# A nanobody against an RsiV family protein

The starting design was a 122-residue nanobody, seated against loops and a small helical segment of an RsiV family protein from Eubacteriales.

Target sequence: QLNLPIFFKDSRYIRAISDNIKEQMRNQIKKDDTKSYFIDQDKDSPVKDFESINKYQDFYFNKNGNLVISFDEYEVAPGYMGAVEFVIPNKVIKRLR

Starting design: QVQLQESGGGLVQPGGSLRLSCSASGSSGIIYSIGWYRQALGKQRELVANIFSSGRIPYIDSVKGRFTISRDNAKNMVYLQMNSLKPEDTAVYFCNADLLVRGTTVYFAGYWGQGTQVTVSS

Folding the sequences together gives this model.
């Protein structure tokens, strides 16, 4: 499987994608308080916050050509959220490709 | 291992109340979250209410104002007070806990009770 760095010439893609994912998570929680992700937790939390993807992150491109980042169950959210995906808007990454 | 046992289900008329209880026993890990799910006949299991270790307590919209989840840490009990029950609340109600378990690494383990039937019938 191809890894993310093959598609980017600028290493800042990791922060750009990660920040966008966290923004999407916060927006989902604002709209539906039953959504839960490991972000913005109290410092006493036994689970580390999601901070960043890495270059080995699971991903694919959807039929519209948008990058989709995929996380396994429990990776960034409690079990009831299941596995989760985030579509990355092209504007977030287009200057980094 | 953690074992979860639900009780308090039954048959009730619309507008009535029930209080479900979930006892948690065993010694394992840290409870990250504990709460209630339900599954109506022919439907997918859905969240009802959850208590996170942070103290955050989300409810699904259809039960807000009618159901209250609470926890008694001294007794290792979680309760779901269900008021103003409607036929749409008819389901098997499950207690669920996500625990962080210490092994070679720290990992999540999910535990489910066997469920208790709630029937709201007119």
């Amino acid at each position: 499987q191809l890894n993310l760095p093959i598609f980017f010439k600028d290493s800042r893609y990791i922060r750009a994608i990660s920040d966008n994912i966290k923004e999407q998570m916060r927006n989902q929680i604002k709209k539906d308080d039953t959504k839960s992700y490991f972000i913005d937790q109290d410092k006493d939390s036994p689970v580390k916050d999601f901070e960043s993807i890495n270059k080995y992150q699971d991903f694919y491109f959807n039929k519209n050509g948008n990058l989709v980042i995929s996380f396994d169950e429990y990776e960034v959210a409690p079990g009831y959220m299941g596995a989760v995906e985030f579509v990355i808007p092209n504007k977030v990454i287009k200057r980094l490709r | 291992q953690v074992q979860l046992q639900e009780s308090g289900g039954g048959l009730v008329q619309p507008g009535g109340s029930l209080r479900l209880s979930c006892s948690a026993s065993g010694s394992s890990g840290i409870i990250y979250s504990i709460g209630w799910y339900r599954q109506a006949l022919g439907k997918q299991r859905e969240l009802v209410a959850n208590i996170f270790s942070s103290g955050r307590i989300p409810y699904i919209d259809s039960v807000k104002g009618r159901f209250t989840i609470s926890r008694d840490n001294a007794k290792n009990m979680v309760y779901l007070q269900m008021n103003s029950l409607k036929p749409e609340d008819t389901a098997v109600y499950f207690c669920n806990a996500d625990l962080l378990v210490r092994g070679t690494t720290v990992y999540f383990a999910g535990y489910w009770g066997q469920g208790t039937q709630v029937t709201v019938s007119s």

All structures and binding effects described here came from a prediction model, not from experiments. Numbering is sequential along each chain rather than by an antibody scheme, and residues are the binder's unless marked as the target's.

Y32 in CDR1, with L100 and F108 in CDR3, covered a hydrophobic patch comprising target F38, P46, V47, Y74 and P78. D98 hydrogen-bonded to target Y74 and the backbone of target G79. In CDR2, F52 lay against target S36, P78 and Y80, while R56 hydrogen-bonded to the target's D33–S36 loop. Framework K64 formed a salt bridge with target D33.

## The hydrophobic patch and its borders

Trial 1, A109T+G110V, left the prediction essentially unchanged and was not kept. V110 rested on target Y74, which glycine had only grazed, while position 109 lost its faint contact with that ring.

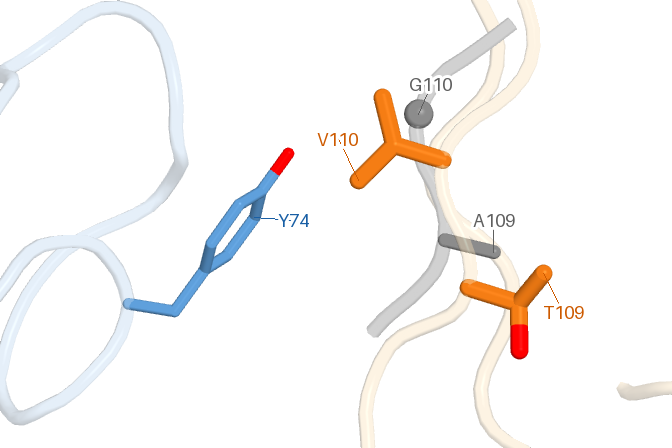
A109T and G110V near target Y74, with old side chains gray, new ones orange and target residues blue. Throughout, dashed lines are the polar contacts of just the one model drawn; the description keeps to bonds found in a majority of the models.

In trial 2, P58V+F108W came out ahead in the prediction and became the best design so far. Tryptophan retained phenylalanine's contacts with target F38, V47 and Y74, perhaps covering them more fully with its larger ring. Valine touched target T34 more lightly than proline had. The two contributions could not be separated.

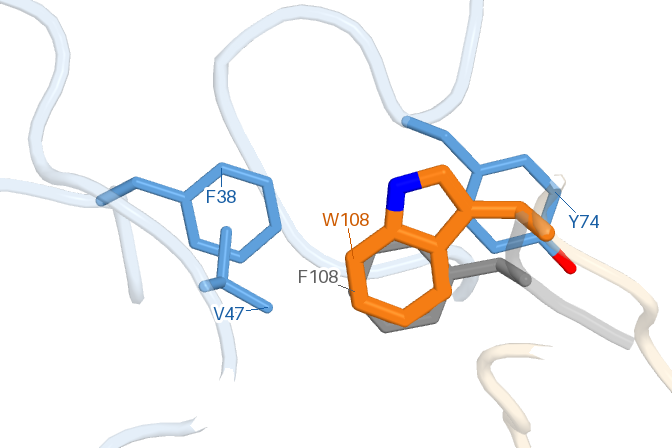
F108W beside target F38, V47 and Y74.

F52Y+L100V, trial 3, was strongly disfavored by the calculation and dropped. F52 had rested against target Y80, and L100 against target P46 and V47, but the variant could not be placed reliably. An ill-fitting hydroxyl at 52 was one possible cause.

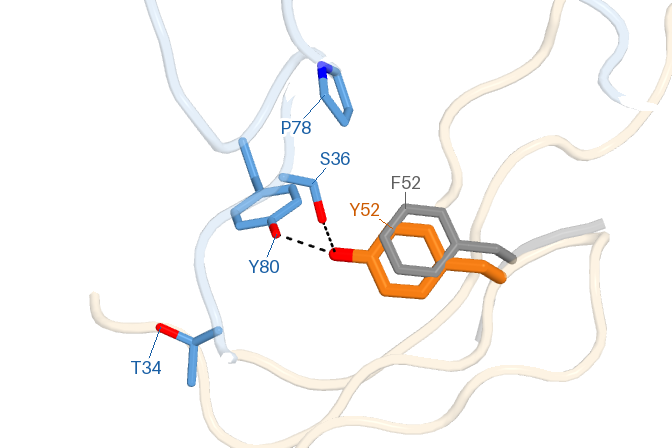
F52Y with target T34, S36, P78 and Y80.

With Y32F+F52L+S54N+L100I in trial 4, the modelled interface improved, and all four were carried forward. F32 gave up tyrosine's hydrogen bond to target Q41 but still covered target F38, P46, V47 and P78, suggesting that the ring mattered more than the hydroxyl. I100 kept leucine's partners, L52 met target Y80 more lightly, and position 54 still only skimmed target D42. No contact change clearly explained the gain.

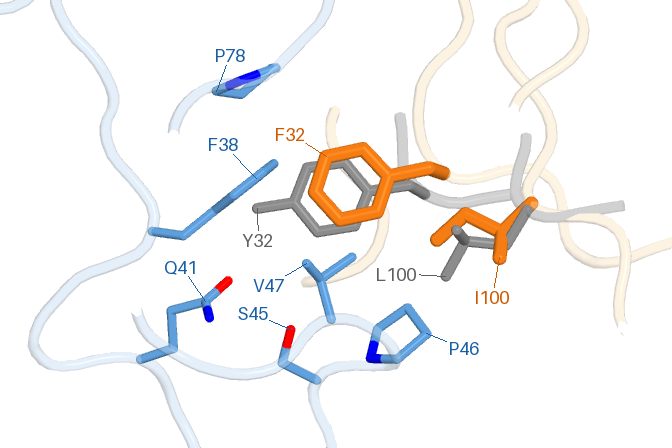
Y32F and L100I among target F38, Q41, P46, V47 and P78.

Trial 5, F32E+L52F+S53Y+I100A, fell far behind in the prediction and was discarded. No dependable binding arrangement emerged. Glutamate brought charge to a nonpolar site, and alanine removed most of the side chain covering target P46 and V47. Both were plausible liabilities, although neither was isolated.

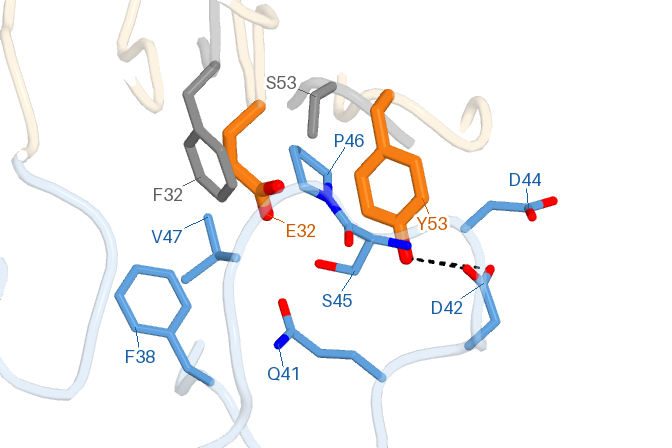
F32E and S53Y near target F38, Q41, D42, P46 and V47.

I30V, in trial 6, was predicted to be harmless but was not adopted. Valine lay against target P46 as isoleucine had, so the extra carbon appeared dispensable.

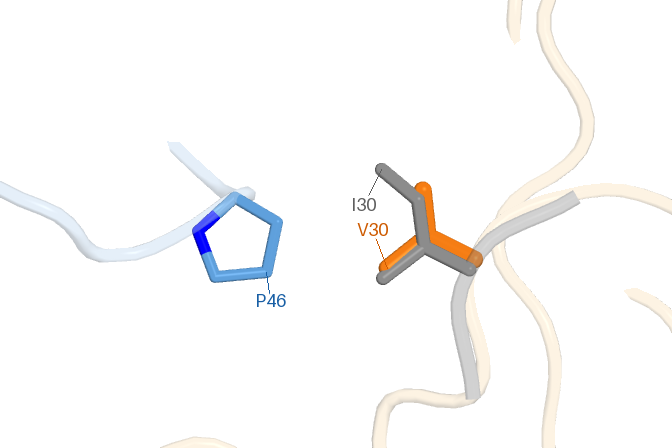
I30V next to target P46.

In trial 7, R102V+W108I made the modelled interface deteriorate sharply and was rejected. Valine lost arginine's hydrogen bond to the backbone of target P46. I108 still reached target Y74 but no longer target F38 or V47, suggesting that a small branched side chain could not span the patch.

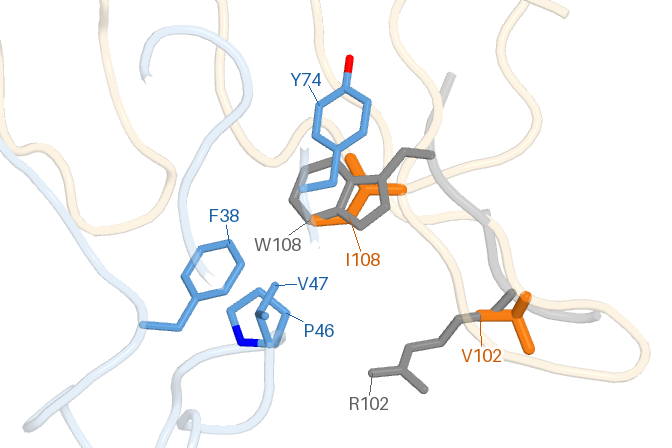
R102V and W108I with target F38, P46, V47 and Y74.

## CDR2 and the surfaces around it

Trial 8, R56D+W108L, left the design much less likely to bind, by the model, and was set aside. The complex was too uncertain to interpret. Aspartate could not donate arginine's hydrogen bonds and might have repelled target D33, while leucine offered the hydrophobic patch less surface than tryptophan.

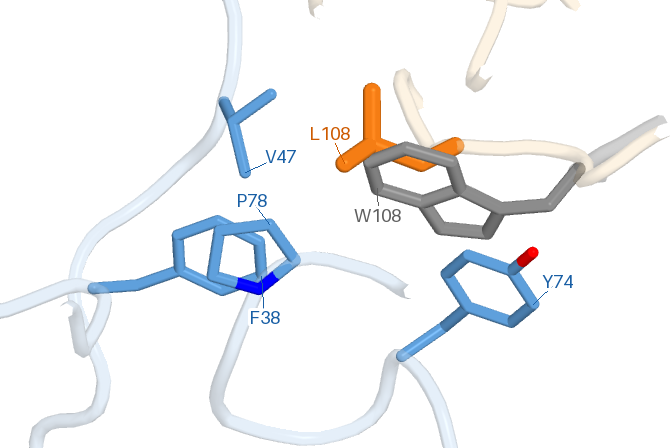
W108L facing target F38, V47, Y74 and P78.

The calculation disfavored L52R in trial 9, so leucine stayed. Arginine, like leucine, made only glancing contacts. Y37 and N50 gained contact with target Y80, but R56 lost its hydrogen bonds to the backbone of target D33 and K35. A second long, positive side chain may have displaced it.

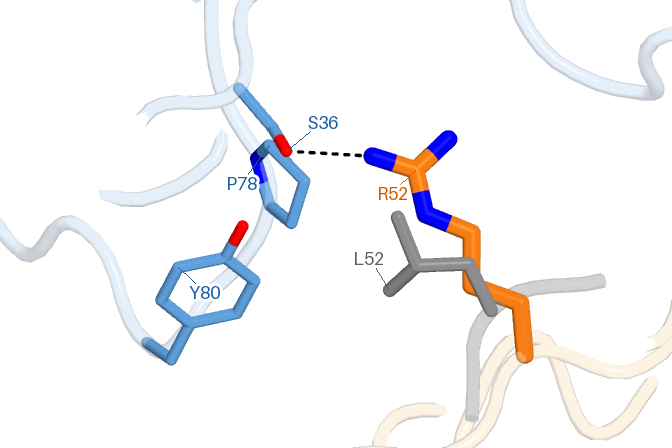
L52R near target S36, P78 and Y80.

R56K, trial 10, was predicted to be helpful and joined the best design so far. Lysine preserved the hydrogen bonds to target S36 and the backbone of target D33 and K35. Meanwhile, L52 settled onto target P78, and D61 no longer sat near the like-charged target D33. The slimmer donor perhaps allowed a better fit.

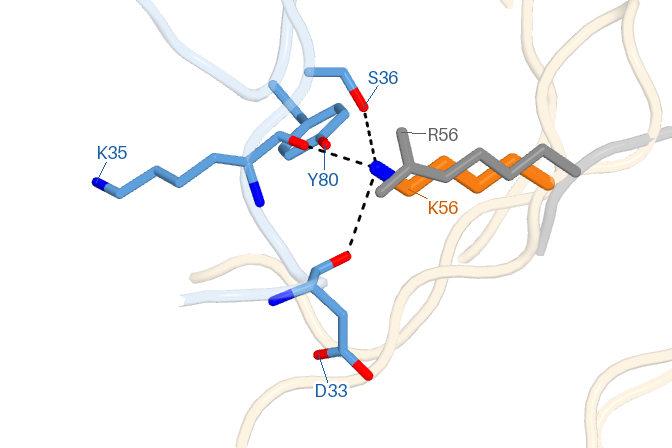
R56K with target D33, K35, S36 and Y80.

Trial 11, L52S+Y59I, came out behind in the prediction and was not retained. Serine lost leucine's contacts with target P78 and Y80, and K56 lost its bonds to target D33 and S36. Position 59 brushed target T34 before and after, making the missing hydrophobic bulk at 52 the likelier explanation.

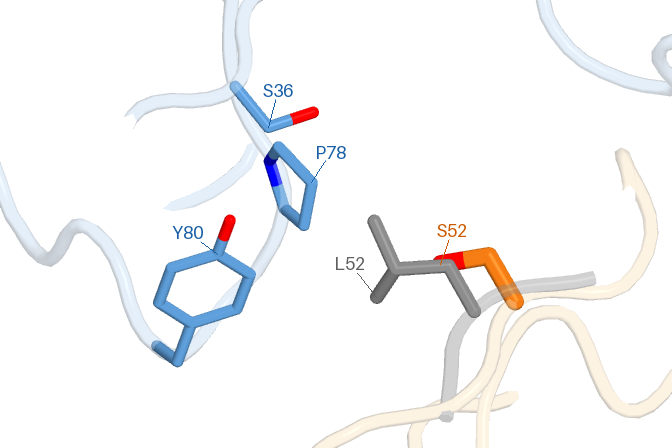
L52S beside target S36, P78 and Y80.

In trial 12, S53D+V58Y was predicted to be very harmful and was dropped. S53 had skimmed target P46, and V58 had nestled against target T34 and Y80. Without a trustworthy placement for the variant, charge beside the proline and crowding at 58 remained conjectures.

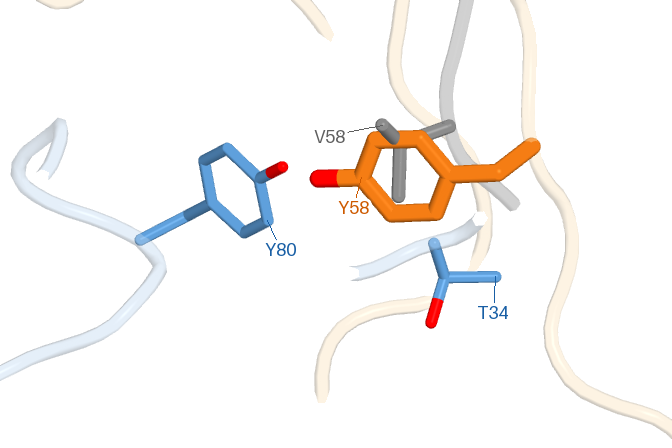
V58Y near target T34 and Y80.

The calculation favored trial 13, S53L+R102P, and both replacements were kept. Leucine turned a faint contact with target P46 into nonpolar packing. Proline gave up the hydrogen bond to that residue's backbone, which therefore seemed expendable and pointed to W108I as the likelier problem in trial 7.

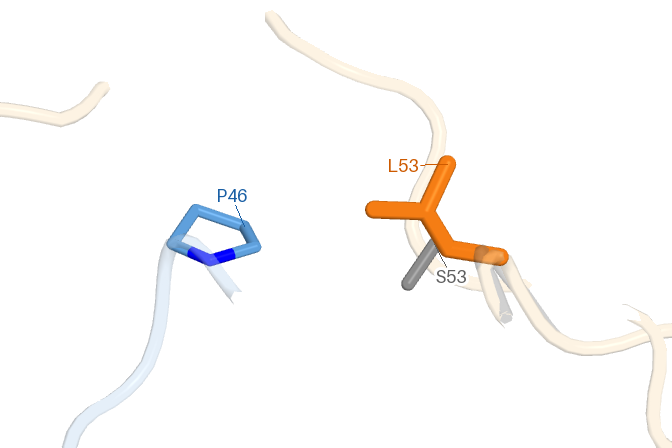
S53L beside target P46.

## CDR1, CDR3 and the target's aromatic residues

After F32W+Y59T in trial 14, the modelled interface deteriorated, and neither was retained. Tryptophan kept phenylalanine's contacts with target F38, V47 and P78 and added target P46, while position 59 stayed marginal. The contacts did not explain the decline.

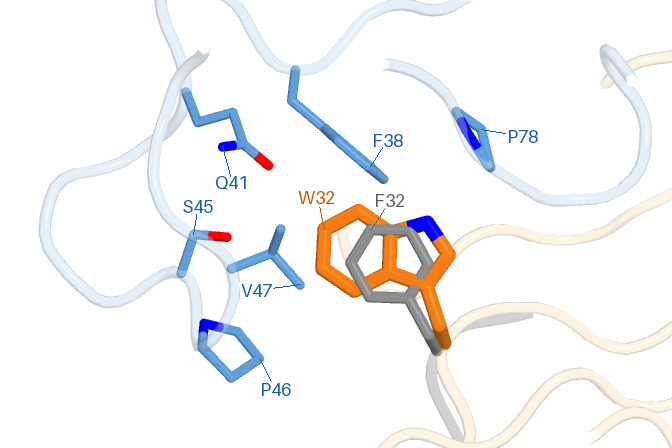
F32W among target F38, Q41, P46, V47 and P78.

Trial 15, I34M+Y107I, made binding more likely, by the model, and gave the new best design so far. Neither position held a steady target contact before or after. However, F32 gained packing with target P46, N50 with target Y80, and L52 with target P78, suggesting an indirect adjustment of the binder's loops.

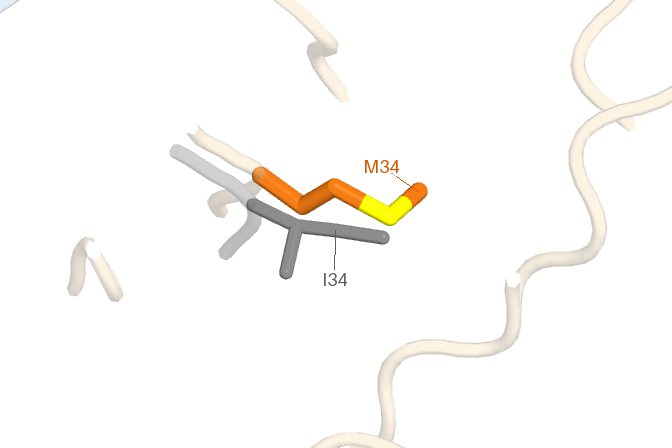
I34M, with no target residue close enough to be drawn.

Y59S+G110Y came out far behind in the prediction for trial 16 and was discarded. Position 59 still grazed target T34, while Y110 lay against target Y74, which glycine had hardly reached. Contacts were added elsewhere too, leaving the large loss unexplained.

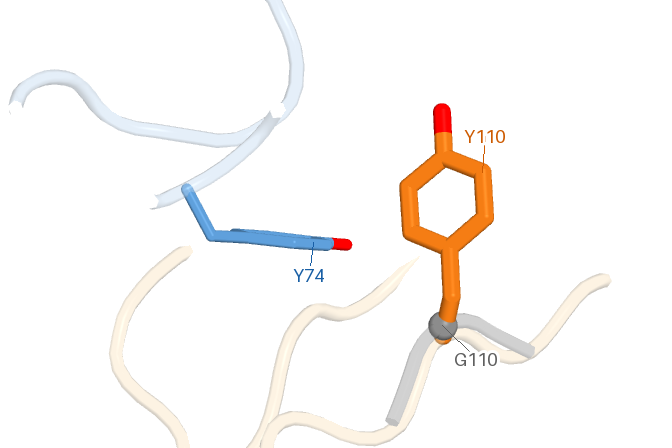
G110Y next to target Y74.

In trial 17, I100V+T105I was predicted to be neutral and was not carried forward. V100 met target P46 and V47, where isoleucine had covered only the proline, and position 105 stayed off the target. This tolerance of valine cast suspicion on F52Y in trial 3, although the surrounding sequence had changed.

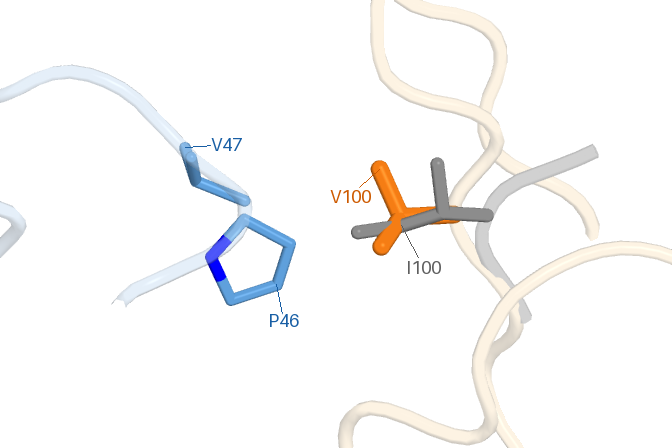
I100V with target P46 and V47.

Trial 18, N50I+D98T+W108L+G110I, was heavily disfavored by the calculation and rejected. The model found no convincing arrangement. The replacements put at risk N50's contact with target Y80, D98's hydrogen bond to target Y74 and W108's broad coverage, so none could be blamed alone.

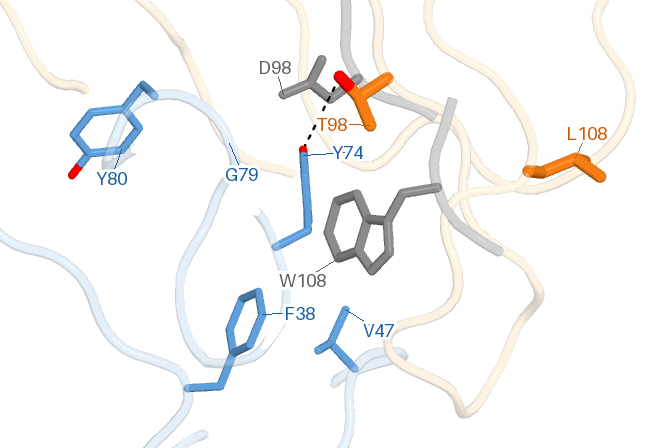
D98T and W108L near target F38, V47, Y74, G79 and Y80.

## The whole interface

The overall best design came from trial 15 and stood far ahead of the start in the prediction, with a confidently modelled interface. It carried Y32F+I34M+F52L+S53L+S54N+R56K+P58V+L100I+R102P+Y107I+F108W.

Final design: QVQLQESGGGLVQPGGSLRLSCSASGSSGIIFSMGWYRQALGKQRELVANILLNGKIVYIDSVKGRFTISRDNAKNMVYLQMNSLKPEDTAVYFCNADLIVPGTTVIWAGYWGQGTQVTVSS

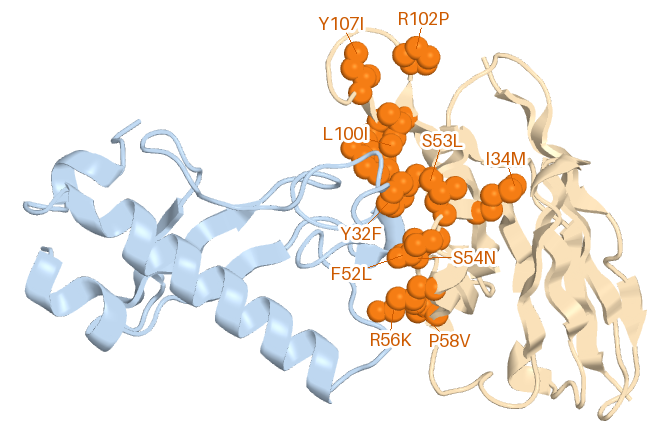
The final complex, with the target pale blue, the binder pale orange and side chains that differ from the start as orange spheres.

The predictions favored broad nonpolar coverage of the target's hydrophobic patch. Aromatic F32 and W108 shared target F38 and V47, while aliphatic I30, L53 and I100 surrounded target P46, with valine tolerated at 30 and 100. L47, N50, L52 and V58 gathered around target Y80.

At the polar contacts, the model preferred lysine to arginine at 56, as a hydrogen-bond donor to target S36 and the target K35 backbone. The best design also retained D98's hydrogen bond to target Y74 and K64's salt bridge with target D33.

Disfavored designs carried glutamate or tryptophan at 32, polar or charged side chains at 52, aspartate at 53 or 56, tyrosine at 58 or 110, or aliphatic residues at 108. Most of these came alongside other replacements, so each warning is tentative. Overall, the predictions favored well-sized hydrophobic side chains flanked by polar anchors, and extra contact alone did not ensure a gain.